# Fitting a nanobody to the loops of a DUF3783 protein

A phenylalanine juts from a loop of the target, a DUF3783 domain-containing protein from Eubacteriales, and the starting nanobody gathers CDR1, CDR2 and framework side chains around its ring.

Target sequence: MANNAHILLFHVESLKAAHIESLCKNLSIRTSRIKLADYSQKLAYLAGIPGFLREDTDYTGPEFPSEMMVFANMADMLDQFLSEYKKSGIPPIGLKAVITPHNIFWSAADLYEELFKEHQAFQKK

Starting nanobody sequence: QVQLQESGGGLVQAGGSLRLSCTTSGRTSSIVVISWFRQAPGEEREFVGAIILSDGRTYYADSVKGRFTISRDNAKNTFYLQMNSLKTEDTAVYYCAAFAAVSPNNPNGMDLYWGQGTQVTVSS

The predicted pose of the binder on its target:
């Protein structure tokens, strides 16, 4: 089983997502556009880790207010990806997270809420 | 490389209990998560539960929560799956798996290693 970099996109407009996918293809990074109904699923499932099945519960909450980009299994590719993203001219995505042993069993919705809370805390106004 | 060996499977009556063991060897210091999965005939492999080695936190699939418990032998590379109140739908081959860091300097990369599996059969 190859240890492949994977990026998950949440609430990213279709044309922007296509540009991100094209950038990722050039870097041999897999991409997935996550459907609203799947926001309640574990990150491990969404990232395609073998053995994690879709749970029967659909997400019934609102669409995320903003875009989120989640990085799985990036190894040494994360810095390269962020550099190429900046060069690409694609508009930035503010909420970004890496899947870690501590959050891999969280739902995407729980991750979003935590990232949004952290983002608000550091955006002192 | 990380190697995993399961043991303790067998035949048990519904309502009974069984304890599985998973012994790890090789580059065990790189292991960050130990997980249990199961696969019934003709079905996909299914997550059962996991333990995070750094803090001991555990997670379980809804289908086994409250009935199964994961634990670790202190100072040893052995992990247990205690299965209580077993049901016939728990019949499966049970696999131990390890999520291991690819490099000590890059915790964002993880490899997944599998054991050979041990059969658990729950009879009615």
């Amino acid at each position: 089983m190859a240890n492949n970099a994977h990026i998950l996109l949440f609430h990213v407009e279709s044309l922007k997502a296509a540009h991100i996918e094209s950038l990722c293809k050039n870097l041999s990074i897999r991409t997935s556009r996550i459907k609203l109904a799947d926001y309640s699923q574990k990150l491990a499932y969404l990232a395609g880790i073998p053995g994690f099945l879709r749970e029967d519960t659909d997400y019934t909450g609102p669409e995320f207010p903003s875009e989120m980009m989640v990085f799985a299994n990036m190894a040494d590719m994360l810095d390269q990806f962020l550099s190429e993203y900046k060069k690409s001219g694609i508009p930035p995505i503010g909420l970004k997270a890496v899947i870690t042993p501590h959050n891999i069993f969280w739902s995407a919705a729980d991750l979003y809420e935590e990232l949004f809370k952290e983002h608000q805390a550091f955006q002192k106004k | 490389q990380v190697q995993l060996q399961e043991s303790g499977g067998g035949l048990v009556q519904a309502g009974g209990s069984l304890r599985l063991s998973c012994t790890t060897s090789g580059r065990t210091s790189s292991i960050v998560v130990i997980s249990w999965f199961r696969q019934a005939p003709g079905e996909e492999r299914e997550f059962v539960g996991a333990i995070i080695l750094s803090d001991g936190r555990t997670y379980y699939a809804d289908s086994v929560k409250g009935r199964f418990t994961i634990s670790r032998d202190n100072a040893k590379n052995t992990f247990y799956l205690q299965m209580n109140s077993l049901k016939t739908e728990d019949t499966a081959v049970y696999y131990c798996a390890a999520f291991a860091a690819v490099s000590p300097n890059n915790p964002n990369g993880m490899d997944l290693y599998w054991g050979q599996g041990t059969q658990v059969t729950v009879s009615s």

All structures and binding outcomes here come from a model, not from measurement. Numbering is sequential along each chain and follows no antibody scheme.

That phenylalanine is the target's Phe105, with Pro101 nearby. The nanobody also meets the target's Ile49 to Leu53 loop and, through CDR3, its Ala75 and Asp76. Each trial mutates the best design so far and is compared with it.

## Pro101, Phe105 and the flanking CDR3 contacts

Trial 1 makes V33W in CDR1, and the computed result is weaker binding. Val33 rests against the target's Pro101 and Phe105, whereas the tryptophan variant cannot be placed reliably. The indole may be too bulky for this space, and valine stays.

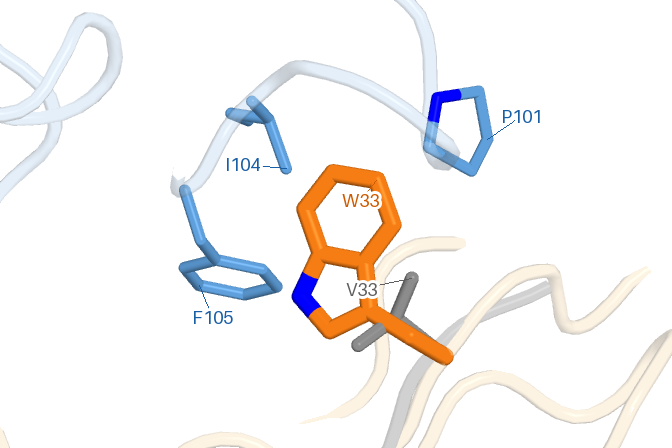
V33W beside the target's Pro101, Ile104 and Phe105, with the variant laid onto the earlier pose, the old side chain gray, the new one orange and target residues blue. Only one of the repeated predictions is pictured each time, with dashes for its possible hydrogen bonds; the text counts only contacts that most of the models share.

Trial 2 introduces D111Q and L112W into CDR3, decreasing the predicted affinity. Asp111 hydrogen-bonds to the target's Asn3, and Leu112 only grazes its Ile49. The variant has no dependable pose, so its contacts offer no explanation, and neither mutation can be blamed alone. Both are dropped.

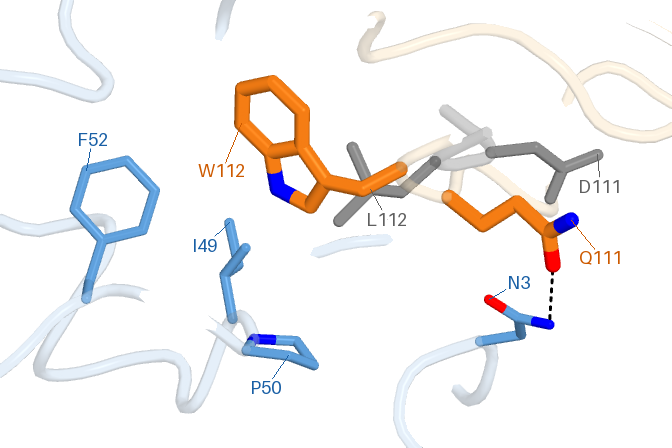
D111Q and L112W with the target's Asn3, Ile49, Pro50 and Phe52.

In trial 3, the predicted effect of V33I on binding is strongly positive. Isoleucine touches the same target residues as valine, Pro101 and Phe105. It keeps valine's branch at the beta carbon and adds one carbon, which probably fills the nonpolar space between the two rings more snugly. This becomes the best design so far.

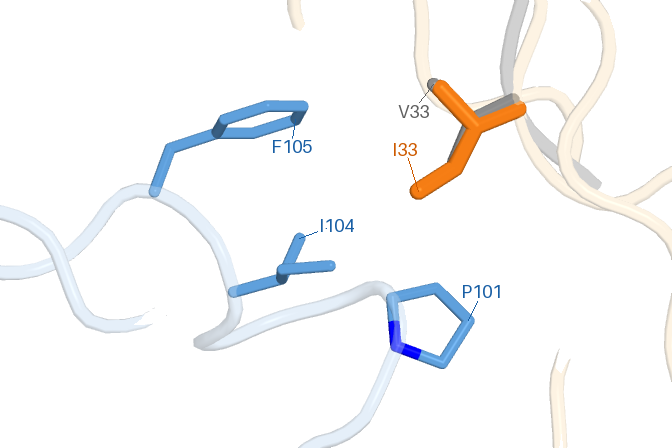
V33I with the target's Pro101, Ile104 and Phe105.

Introduced into CDR2 in trial 4, A50F is a large setback for modelled binding. The methyl group of Ala50 lies against the target's Phe105, and with phenylalanine there the model finds no convincing pose. Aromatic rings often pair well, but this spot seems to lack room for another. Alanine stays.

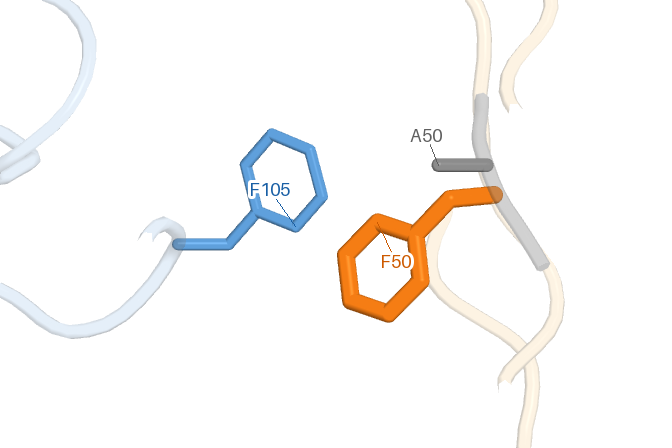
A50F with the target's Phe105.

Trial 5 tests I33P, and the expected effect on affinity is detrimental. Proline keeps isoleucine's contact with the target's Phe105 but loses Pro101. The interface also shifts: contacts form with the target's His102, Lys42 and Glu55, while binder Glu44 and Asn108 let go of Leu53 and Val98. Proline's short reach and constrained backbone may both contribute. Ile33 is retained.

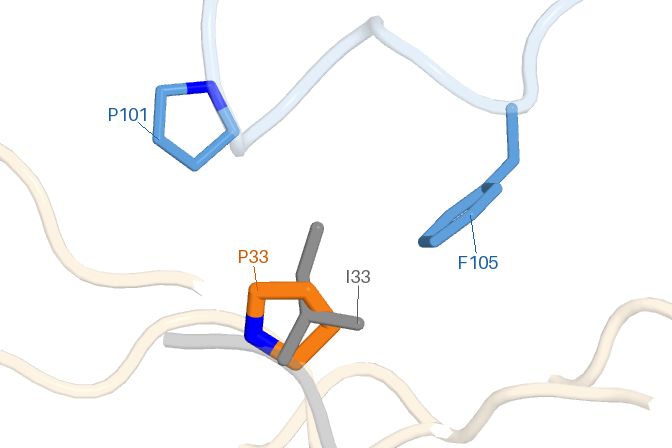
I33P with the target's Pro101 and Phe105, the old binder laid onto the new pose.

## The polar rim at Asn73 and His102

For N108P in trial 6, the computation gives weaker binding. In the best design so far, Asn108 of CDR3 hydrogen-bonds to the target backbone at Asn73 and Ala75 and leans on Val98. Proline holds no lasting contact, although the binder's neighbouring Pro107 picks up Val98. The likely cost is the hydrogen bonding, since proline has neither a backbone NH nor a polar side chain. The mutation is discarded.

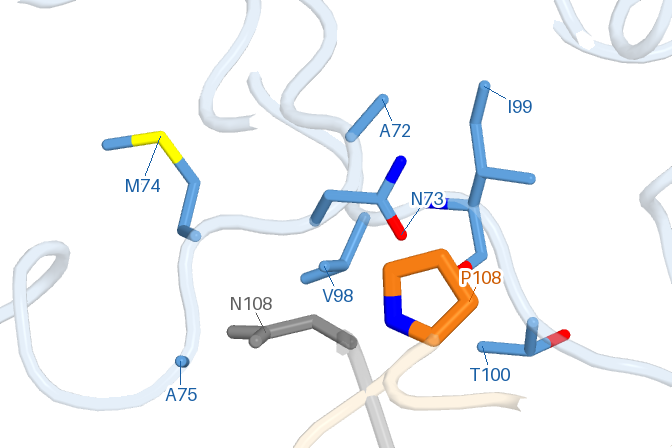
N108P with the target's Asn73, Met74, Ala75, Val98 and Thr100.

Introducing S54D and D55N into CDR2 in trial 7 increases the predicted affinity. Both original residues merely brush the target's His102. Asp54 now presses against it and forms a hydrogen bond, while Asn55 remains marginal. Binder Ile52 also reaches His102, and Tyr59 gains packing and a hydrogen bond with the target's Trp106. A carboxylate is a natural partner for a histidine NH, but no variant separates the two mutations. They are carried forward together.

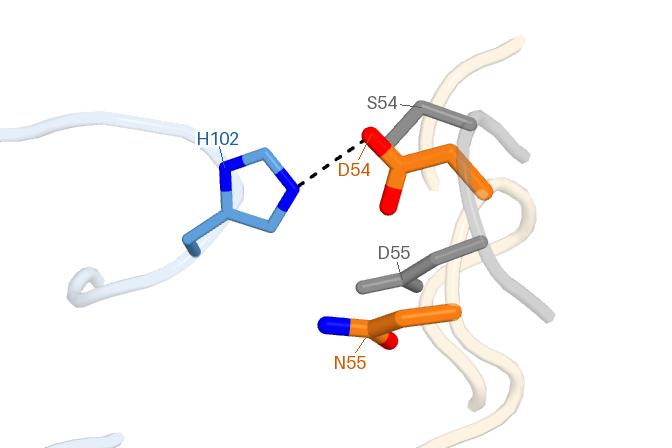
S54D and D55N with the target's His102.

## The nonpolar surface from Pro101 to Phe52

In trial 8, the modelled effect of I33L on binding is negative. Leucine still meets the target's Phe105 but misses Pro101. Binder Asp54 loses its packing against His102 and Tyr59 parts from Trp106, although CDR3 gains hydrogen bonds to the target's Asn73. Leucine is the same size as isoleucine, which suggests that the position of the branch matters. Ile33 stays.

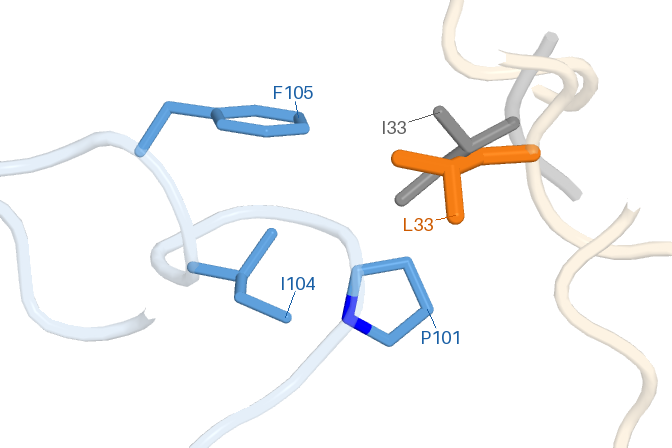
I33L with the target's Pro101, Ile104 and Phe105.

Placed in CDR3 in trial 9, F99Y is a major setback for predicted binding. Phe99 sits against the target's Phe52, while tyrosine contacts Ile49 instead. Binder Asn108 and Met110 lose their packing against Val98, Thr100 and Pro101, though Asn55 gains a hydrogen bond to the target's His102. The added hydroxyl plausibly fits this nonpolar patch poorly and displaces CDR3. Phenylalanine is kept.

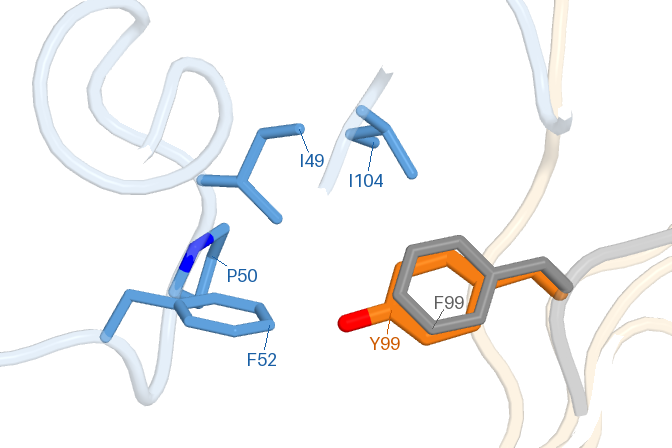
F99Y with the target's Ile49, Pro50, Phe52 and Ile104.

## The backbone from Asn73 to Ala75

Trial 10 makes G109D in CDR3, and the expected effect on affinity is beneficial. Glycine hardly reaches the target's Asn73. Aspartate nestles against Asn73 and Ala75 and hydrogen-bonds to the backbone of Met74 and Ala75. Exposed backbone NH groups in a loop make good partners for a carboxylate, which probably explains the gain. Asp109 joins the best design so far.

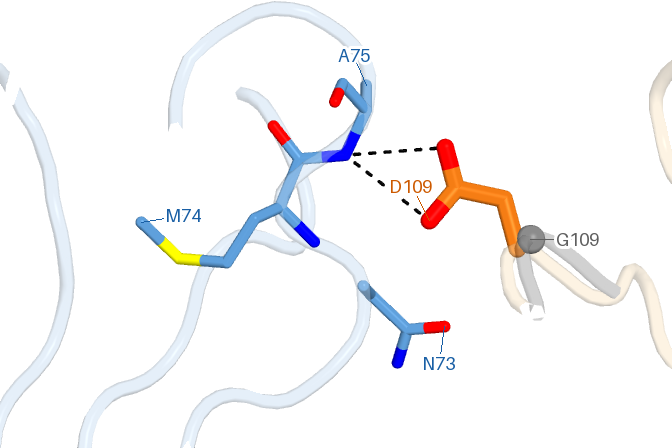
G109D with the target's Asn73, Met74 and Ala75.

## Around the rings of Phe105 and Phe52

Trial 11 puts Y59L into CDR2, and binding is computed to be weaker. In the best design so far, Tyr59's only steady target partner is Phe105, and leucine touches it too. The contacts alone do not explain the loss, though a flat ring may cover Phe105 better than a branched chain does. Tyrosine stays.

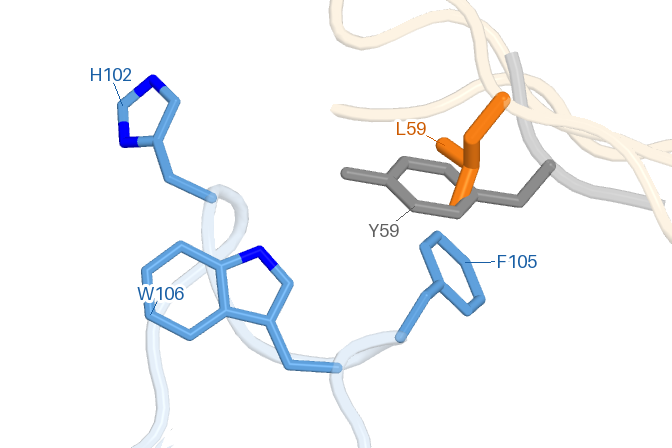
Y59L with the target's His102, Phe105 and Trp106.

Introducing A50G in trial 12 leaves the predicted affinity about the same. Without its methyl group, the position nearly loses touch with the target's Phe105. Meanwhile, binder Phe47 and Asp62 gain contacts with the target's Lys42 and Glu55, which may compensate. With no clear gain, Ala50 remains.

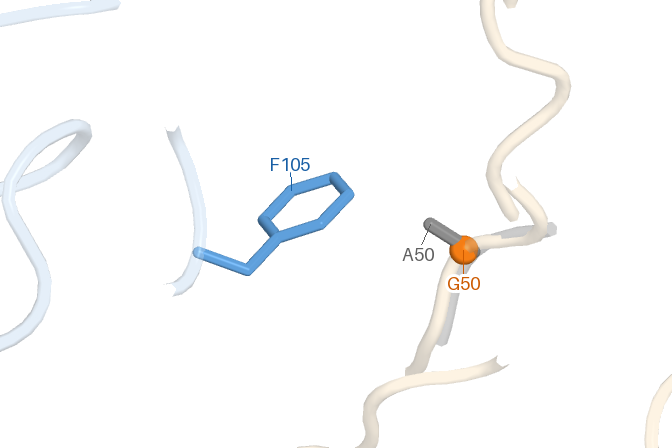
A50G with the target's Phe105.

In trial 13, the predicted effect of Y59M on binding is strongly negative. Methionine, like tyrosine, lies against the target's Phe105, so the partner is again unchanged. Together with the leucine result, this suggests that nonpolar contact is not enough and that tyrosine's rigid ring or its hydroxyl matters. The mutation is set aside.

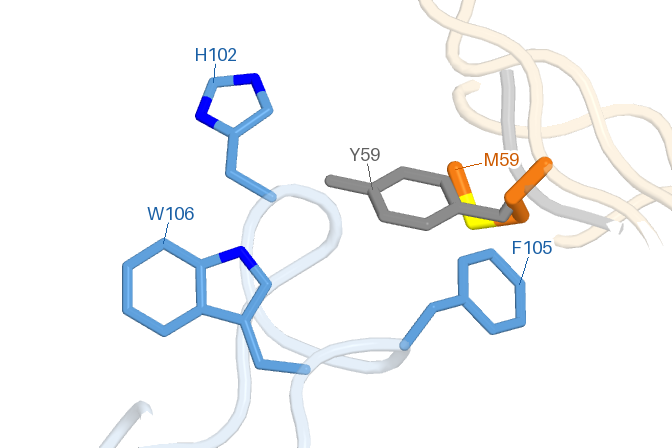
Y59M with the target's His102, Phe105 and Trp106.

Brought into the binder in trial 14, F99I is a setback for modelled binding. Phe99 at this stage spans the target's Ile49 and Phe52, and isoleucine keeps a stable hold on neither. It probably lacks the ring's reach, so Phe99 stays.

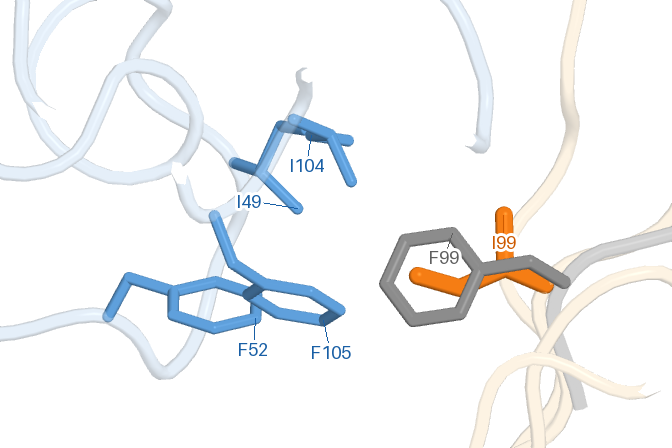
F99I with the target's Ile49, Phe52, Ile104 and Phe105.

Trial 15 tests S35M in CDR1, and essentially no effect on affinity is expected. Serine only skims the target's Phe105, while methionine settles against it. However, binder Phe99 loses its contact with the target's Phe52, so the gain and loss may cancel. Serine is kept.

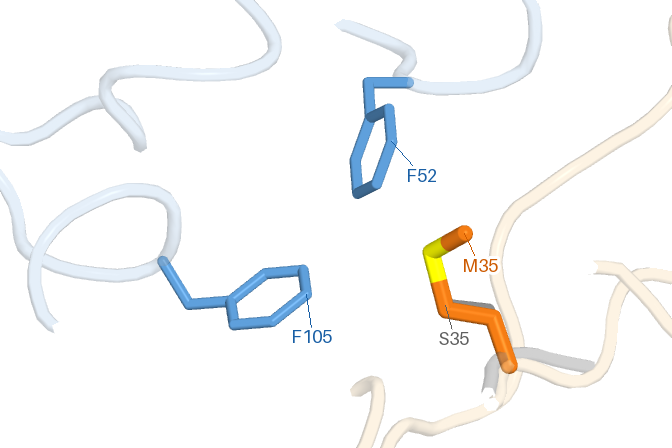
S35M with the target's Phe52 and Phe105.

## The whole interface

The best design overall comes from trial 10 and carries V33I, S54D, D55N and G109D. It is predicted to bind far better than the start, and its interface is modelled with confidence.

Final nanobody sequence: QVQLQESGGGLVQAGGSLRLSCTTSGRTSSIVIISWFRQAPGEEREFVGAIILDNGRTYYADSVKGRFTISRDNAKNTFYLQMNSLKTEDTAVYYCAAFAAVSPNNPNDMDLYWGQGTQVTVSS

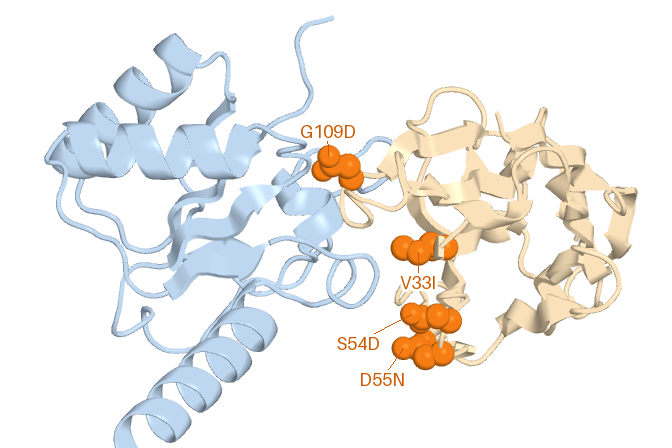
The final complex, with the target pale blue, the binder pale orange and the side chains that differ from the start as orange spheres.

The predictions favor a closely fitted nonpolar core. Binder position 33 does best with beta-branched isoleucine between the target's Pro101 and Phe105. Against Phe105, position 50 should stay small and position 59 prefers tyrosine. Position 99 prefers phenylalanine at the target's Ile49 and Phe52, on a loop also held by framework residues Phe37 and Phe47, which no trial varies.

At the rim, the predictions favor hydrogen-bonding side chains: Asp109 for the backbone of the target's Met74 and Ala75, Asn108 beside it, and the Asp54 and Asn55 pair near the target's His102. They disfavor large aromatics at 33 or 50, proline at 33 or 108, leucine at 33, leucine or methionine at 59, tyrosine or isoleucine at 99, and Gln111 combined with Trp112.